The target was a bacterial ABC-type glycine betaine transport system substrate-binding domain-containing protein.

Target sequence: MNQPISRRGALALCGAATLSLFGAGALAGCSGSDGDAVTVGSKAFTEGVILSELYALALEDAGLTVNRSFEISGSLIHTALESGDIDLYPEYTGTGLISVLQMDPLTDPETVYNTVKDEYKKQFDLVWLDKSEAADGQGLVIRTEAAKRLGIKTISDLQAHAGELRFASQGQFDERADGLPALEAVYGPFDWKDHAVFDEGLKYQVLANDEMDVTPAYTTEAQLTDDAFTLLEDDKHVWPPYNVAPVVRAEVLDAHPQIEEALKRVNDALTTEELTRLNARVDIDKEEYEDVARAFFESIG

Starting minibinder sequence: MDVEKTMEELKDESEEMKDVYEKYVAIKEKYGGTEEFKKLEKIQKDLLDMLLNTGSYGMKDIHLENMFGALNEFEKEMS

Modelled complex:
Amino acid sequence: MNQPISRRGALALCGAATLSLFGAGALAGCSGSDGDAVTVGSKAFTEGVILSELYALALEDAGLTVNRSFEISGSLIHTALESGDIDLYPEYTGTGLISVLQMDPLTDPETVYNTVKDEYKKQFDLVWLDKSEAADGQGLVIRTEAAKRLGIKTISDLQAHAGELRFASQGQFDERADGLPALEAVYGPFDWKDHAVFDEGLKYQVLANDEMDVTPAYTTEAQLTDDAFTLLEDDKHVWPPYNVAPVVRAEVLDAHPQIEEALKRVNDALTTEELTRLNARVDIDKEEYEDVARAFFESIG
Amino acid sequence: MDVEKTMEELKDESEEMKDVYEKYVAIKEKYGGTEEFKKLEKIQKDLLDMLLNTGSYGMKDIHLENMFGALNEFEKEMS
Repeated sequence: MNQPISRRGALALCGAATLSLFGAGALAGCSGSDGDAVTVGSKAFTEGVILSELYALALEDAGLTVNRSFEISGSLIHTALESGDIDLYPEYTGTGLISVLQMDPLTDPETVYNTVKDEYKKQFDLVWLDKSEAADGQGLVIRTEAAKRLGIKTISDLQAHAGELRFASQGQFDERADGLPALEAVYGPFDWKDHAVFDEGLKYQVLANDEMDVTPAYTTEAQLTDDAFTLLEDDKHVWPPYNVAPVVRAEVLDAHPQIEEALKRVNDALTTEELTRLNARVDIDKEEYEDVARAFFESIG
Repeated sequence: MDVEKTMEELKDESEEMKDVYEKYVAIKEKYGGTEEFKKLEKIQKDLLDMLLNTGSYGMKDIHLENMFGALNEFEKEMS
């Protein structure tokens, strides 16, 4: 068995010169997965390839042979899973609900997860495994100094102190139904000490310079690795959740029951903060995603 | 913002954004002026604003997928 090379480093080589993929000459070596291998897909962005590489490493550690079929368009990846071109990939609960199932948004993380889990099995014979606590989503960021001084950890805490804080809004956040109007409908009026709109590229600078205190932000923005900024907990769930979870073809899960426990090891270790750090190592530090994923996988070992 | 023009300016950034732009334009040519299209245009405008105002690459992809999904659903409902 040619384990050391063909599984971990073959992705770039399945192309051209070293054609002997998994037991096949050109005619028998079609690009599909072989009978023993599990094909892990990924979407075509940094977080997607990191998550998929983590899944692949966990499955290989569990003794499975893994094929990597990465950088599939987000608009095509569900179809690739249904057709068997891939066997599993990391998906977001909110995307499953809204984009794939075409259902109205829900904001309770467990309700969204249970809904997509039930409907995917019913409609597609696809299985959602346990969700990670790691989630992409809308949020609010506060200067850490202000959070510590006022005892602010949640958006509810923020609302109680808003008259002492300066809000740096962005884009159409004040007008979008899911922006400030939704925030105030759920948490109450904020009555900010000061309120102005800034370009997205300036929002962290104006917080760091002590010109403003709070800004809208998404939960996995790389600047959140800087401890000068604190992401607040959305304690009343004003925004739809996008929790990460593996989605697996039912027949593949039946054939390889170790998949669930292997991927649980990765899912249990993922937090939003850790995912943000992994993304930053690729996007900011320009490290290779394979190296970043391997370092993280070995650290949870 | 002008949704079509903004999508046109962004269309070369990815195949998904190009697909969104092309589908939006086709829908607008066929259904522009209808009340159903006005609602779609507002949905696309809001999603586009969210896409342009995130430093999170995962959320950018999520918003783009939601834009495409809403366009596909509109075509299904109107056909």

All structures and effects on binding described here came from computation, not from experiment.

The first trial changed the binder's glutamate 73 to lysine, in helix 4, and was predicted to be strongly beneficial. Both side chains lay against target Gln102. Elsewhere, binder Asp19 gained a hydrogen bond to target Ser75, and binder Asp61 a salt bridge to target Lys43. A positive charge may have suited the nearby target Asp104, with which Lys73 paired in some later models. This variant became the incumbent, the design on which further substitutions were made.

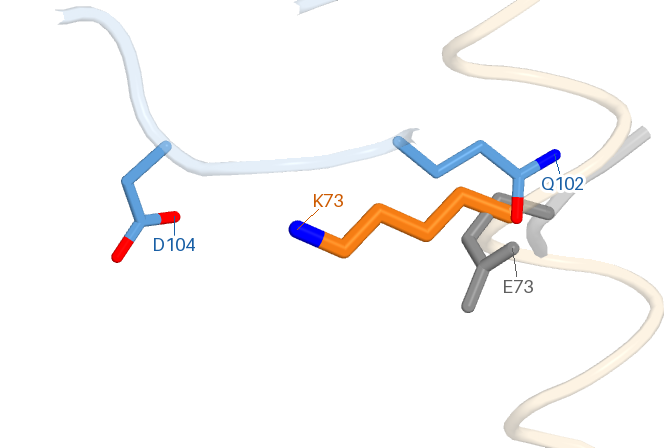
Glutamate 73 to lysine beside target Gln102 and Asp104, with the old side chain gray, the new one orange and target residues blue. Each close-up shows one of several predicted models, with close polar atoms joined by dashes; a bond that most other predictions lack is treated as absent in the text.

Changing aspartate 61 to glutamine, also in helix 4, came out ahead in the prediction and was kept. The amide stayed against target Phe45 but gave up the salt bridge to target Lys43, while binder Glu16 gained hydrogen bonds to the target backbone. Shielding a carboxylate from water beside an aromatic ring may have cost more than the ion pair repaid.

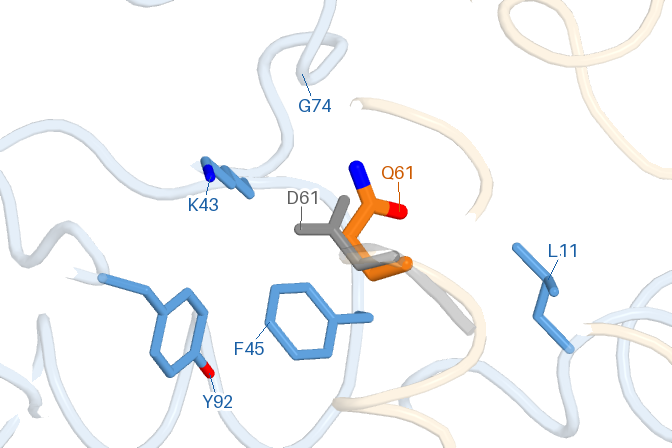
Aspartate 61 to glutamine, with target Lys43, Phe45 and Tyr92.

At the same site, glutamine 61 to lysine was predicted to be very harmful. Contact with target Phe45 survived, but binder Glu16 and Ser56 lost contacts. A positive charge near target Lys43 was probably unwelcome, and since glutamine outperformed both charged residues, the site appeared to prefer a neutral one. Gln61 stayed.

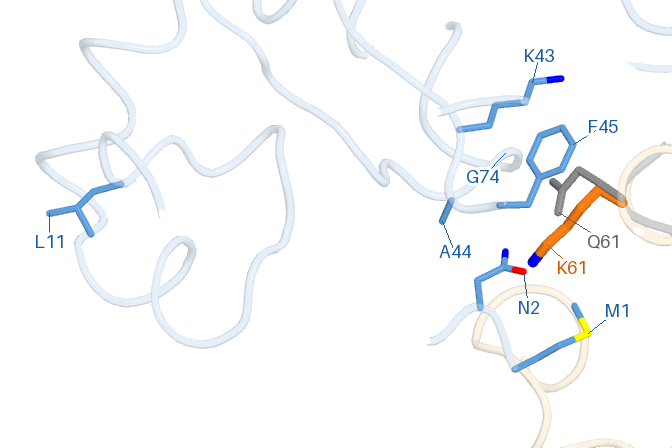
Glutamine 61 to lysine, with target Lys43, Ala44 and Phe45.

In helix 2, glutamate 16 to glutamine was predicted to be neutral and was not adopted. The new side chain still rested on target Gly74 and Ser75 but no longer hydrogen-bonded to their backbone, suggesting that those bonds brought little net benefit.

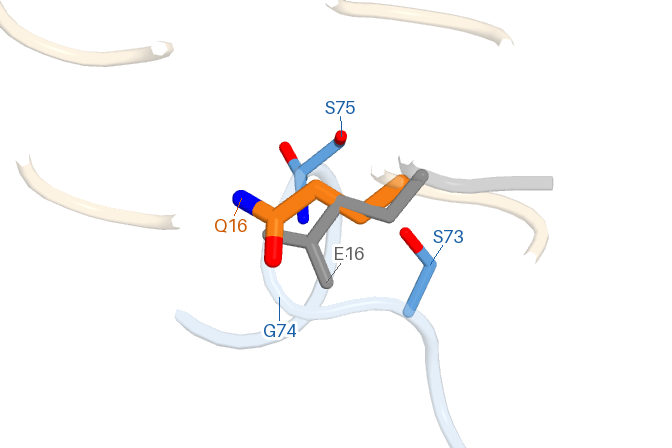
Glutamate 16 to glutamine, beside target Ser73, Gly74 and Ser75.

The next trial, tyrosine 57 to aspartate at the start of helix 4, was predicted to be helpful. The tyrosine had leaned on target Asp283, and its replacement put two negative charges close together. Binder Thr54 and Ser56 also lost contacts with target Glu221. These changes did not explain the gain, but Asp57 joined the incumbent.

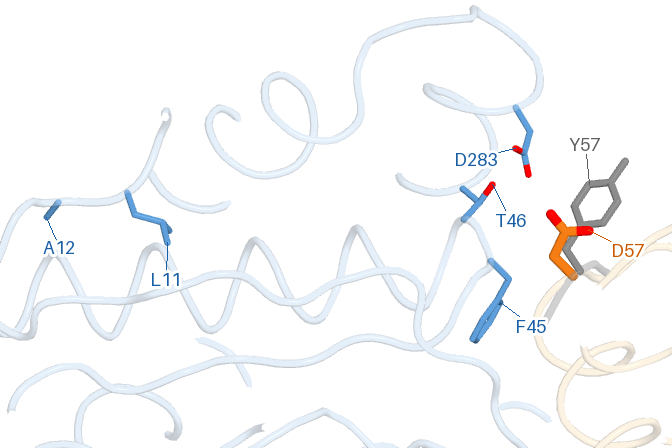
Tyrosine 57 to aspartate, with target Phe45, Thr46 and Asp283.

Changing isoleucine 62 to phenylalanine came out behind in the prediction and was discarded. From helix 4, the isoleucine had nestled among target Tyr92, Asp136 and Tyr242. The ring kept these neighbors and also reached target Phe45. More contact did not mean a better fit, perhaps because the space suited a smaller, branched side chain.

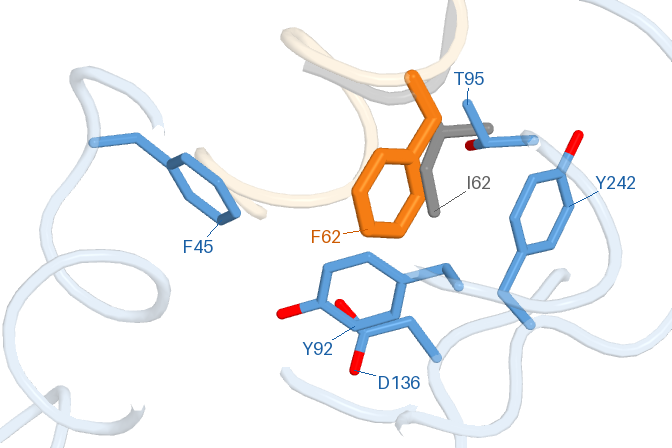
Isoleucine 62 to phenylalanine, among target Phe45, Tyr92, Asp136 and Tyr242.

In helix 3, methionine 50 to valine was predicted to be harmless, though no improvement. Valine preserved the contact with target Arg176 and exchanged target Asp178 for Tyr218. Binder Asp46 and Thr54 gained hydrogen bonds, whereas binder His63 lost its hold on target Tyr218. Gains and losses may have cancelled, and the incumbent kept its methionine.

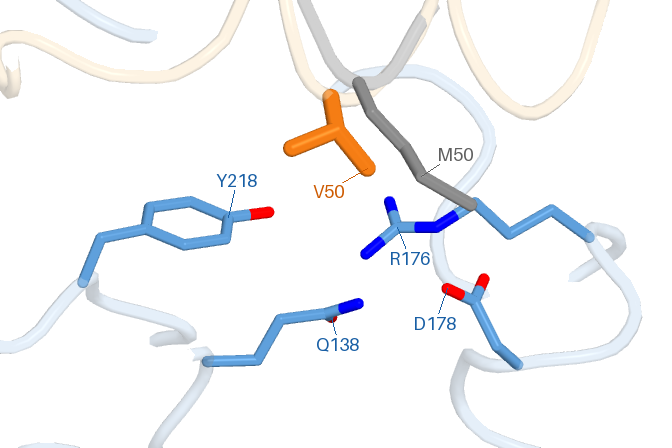
Methionine 50 to valine, with target Arg176, Asp178 and Tyr218.

The substitution of phenylalanine 68 to serine, in helix 4, came out level in the prediction and was not carried forward. The ring had lain against target Ser75, which the small hydroxyl side chain only grazed. Aromatic bulk therefore seemed dispensable here.

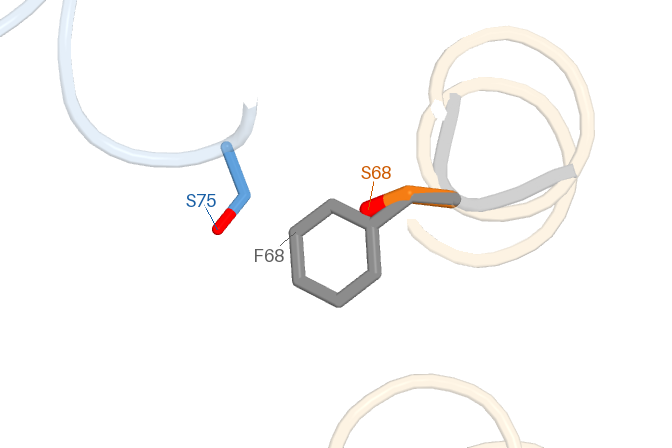
Phenylalanine 68 to serine, beside target Ser75.

Changing histidine 63 to tryptophan, in the same helix, was predicted to be severely deleterious. The histidine had both pressed against target Tyr218 and hydrogen-bonded to it. The tryptophan variant could not be placed reliably on the target, so its contacts were unknown. The larger indole plausibly did not fit, and His63 was retained.

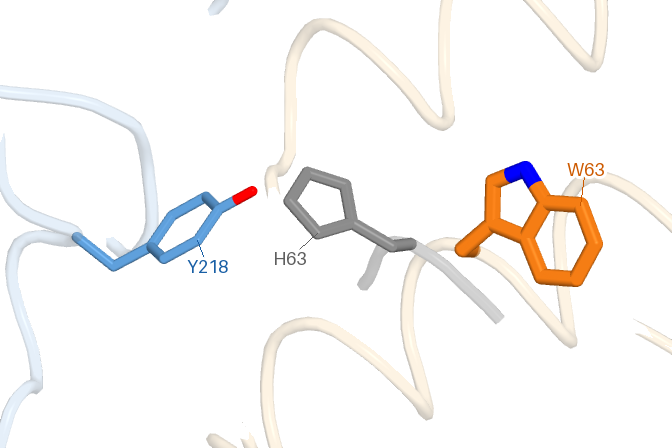
Histidine 63 to tryptophan, beside target Tyr218.

Further along helix 4, glutamate 65 to glutamine was predicted to be beneficial and gave a new incumbent. The glutamate had formed a salt bridge with target Lys43 but also sat near the like charge of target Glu91. Glutamine hydrogen-bonded to that lysine and to the backbone of target Gly74, while its own backbone remained bonded to target Ser99. Binder Gln61 gained a hydrogen bond to the same lysine. The amide probably relieved repulsion while still satisfying its polar neighbors.

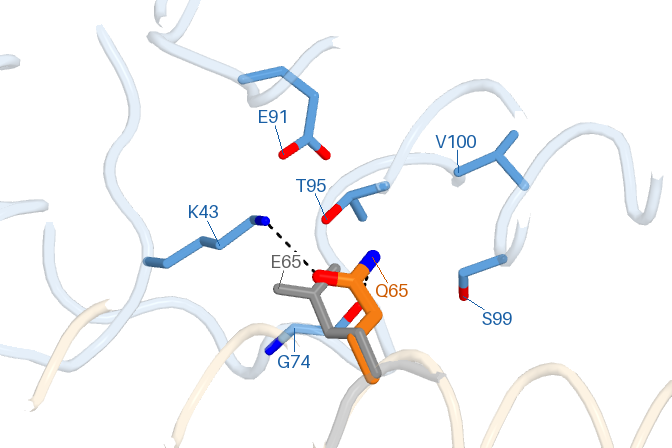
Glutamate 65 to glutamine, with target Lys43, Gly74, Glu91 and Ser99.

In the loop between helices 3 and 4, threonine 54 to tryptophan was predicted to be harmful and was set aside. Threonine had touched target Tyr218, and the indole spread further, onto target Gln170, Phe173, Pro216 and Ala217. However, binder Asp49 lost packing against target Gly171 and Arg176, as did binder Met50 against target Asp178. The added bulk may have unseated the end of helix 3.

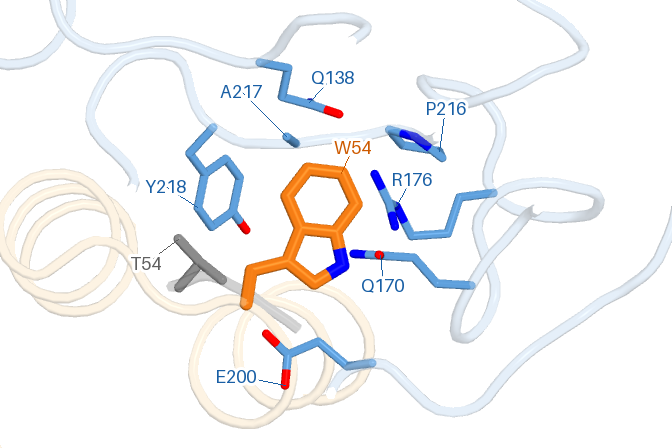
Threonine 54 to tryptophan, with target Gln170, Pro216, Ala217 and Tyr218.

A charge reversal in helix 3, aspartate 46 to lysine, came out behind in the prediction. Aspartate had rested against target Arg176, whereas lysine merely brushed target Asp178. Binder Asp49 also lost packing contacts and its hydrogen bond to the backbone of target Gln172. Repulsion from the arginine was a plausible cause, and the incumbent stood.

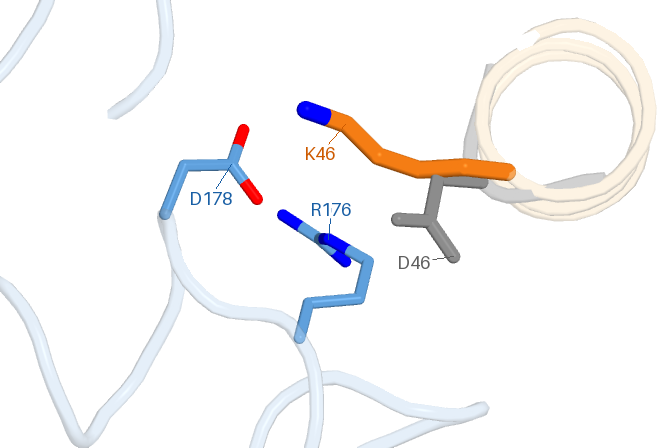
Aspartate 46 to lysine, with target Arg176 and Asp178.

Changing phenylalanine 68 to alanine was predicted to be deleterious and was not kept. Alanine made no lasting contact with the target, and binder Asp19 lost its hydrogen bond and packing with target Ser75, although hydrogen bonds formed elsewhere. Because serine had been tolerated, loss of the ring alone could not account for the result. The disturbance at binder Asp19 may have mattered more.

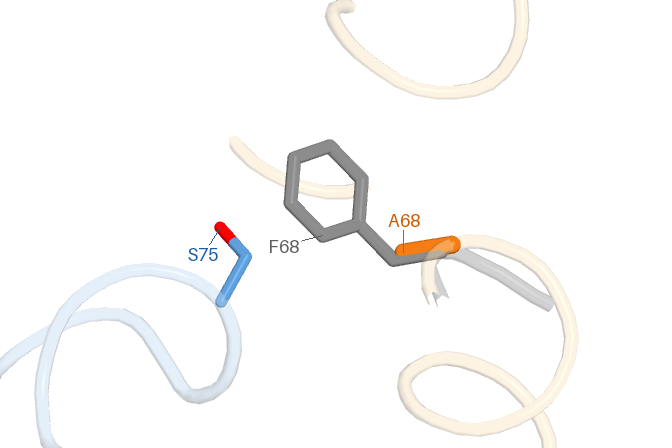
Phenylalanine 68 to alanine, beside target Ser75.

Early in helix 4, glycine 58 to serine was predicted to be neutral. Glycine had scarcely reached the target, while serine met target Phe45 and Glu47 and hydrogen-bonded to target Asp136 and Thr220. The new bonds perhaps only repaid the cost of removing water from these polar groups. The incumbent was unchanged.

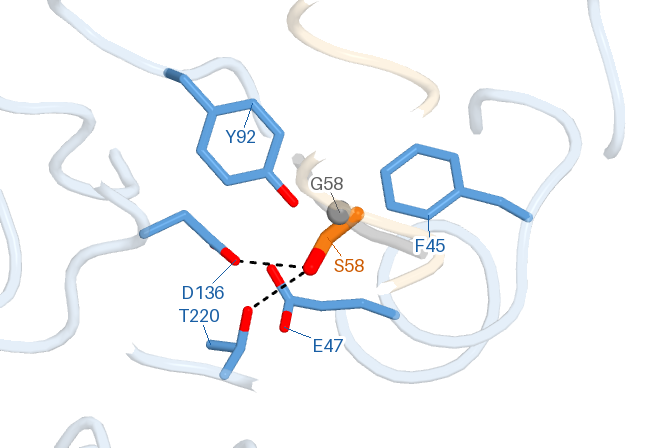
Glycine 58 to serine, among target Phe45, Glu47, Asp136 and Thr220.

The best design overall combined glutamate 73 to lysine, aspartate 61 to glutamine, tyrosine 57 to aspartate and glutamate 65 to glutamine. It came out far ahead of the starting design in the prediction, with a confidently modelled interface.

Final sequence: MDVEKTMEELKDESEEMKDVYEKYVAIKEKYGGTEEFKKLEKIQKDLLDMLLNTGSDGMKQIHLQNMFGALNKFEKEMS

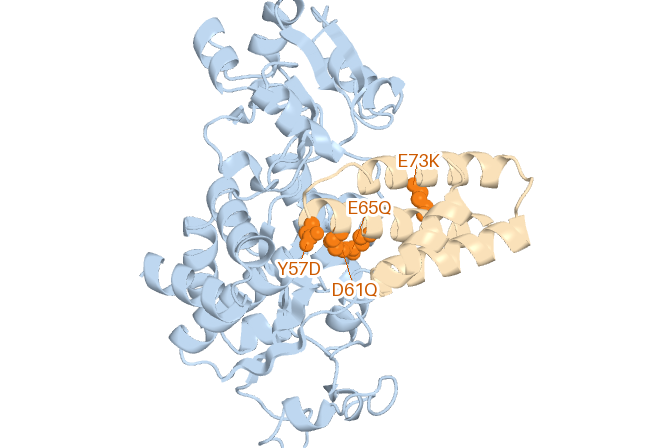
The whole final complex, with the target pale blue, the binder pale orange and the side chains that differ from the start as orange spheres.

Against this target, the predictions favored an interface carried by binder helix 4, the preceding loop and the end of helix 3. They preferred neutral amides at binder positions 61 and 65, beside target Lys43, and lysine at 73, near target Gln102 and Asp104. Aspartate was preferred to tyrosine at binder position 57, for no evident reason. They also favored keeping binder Ile62 among the target's tyrosines, binder His63 and Thr54 against target Tyr218, and the binder's acidic Asp46 by target Arg176, where the unvaried binder Asp49 formed a salt bridge.

Binder positions 16, 50, 58 and 68 each tolerated an alternative without benefit. The binder changes to avoid, according to the predictions, were lysine at 46 or 61, alanine at 68, and larger aromatic side chains at 54, 62 or 63, even where they added contacts.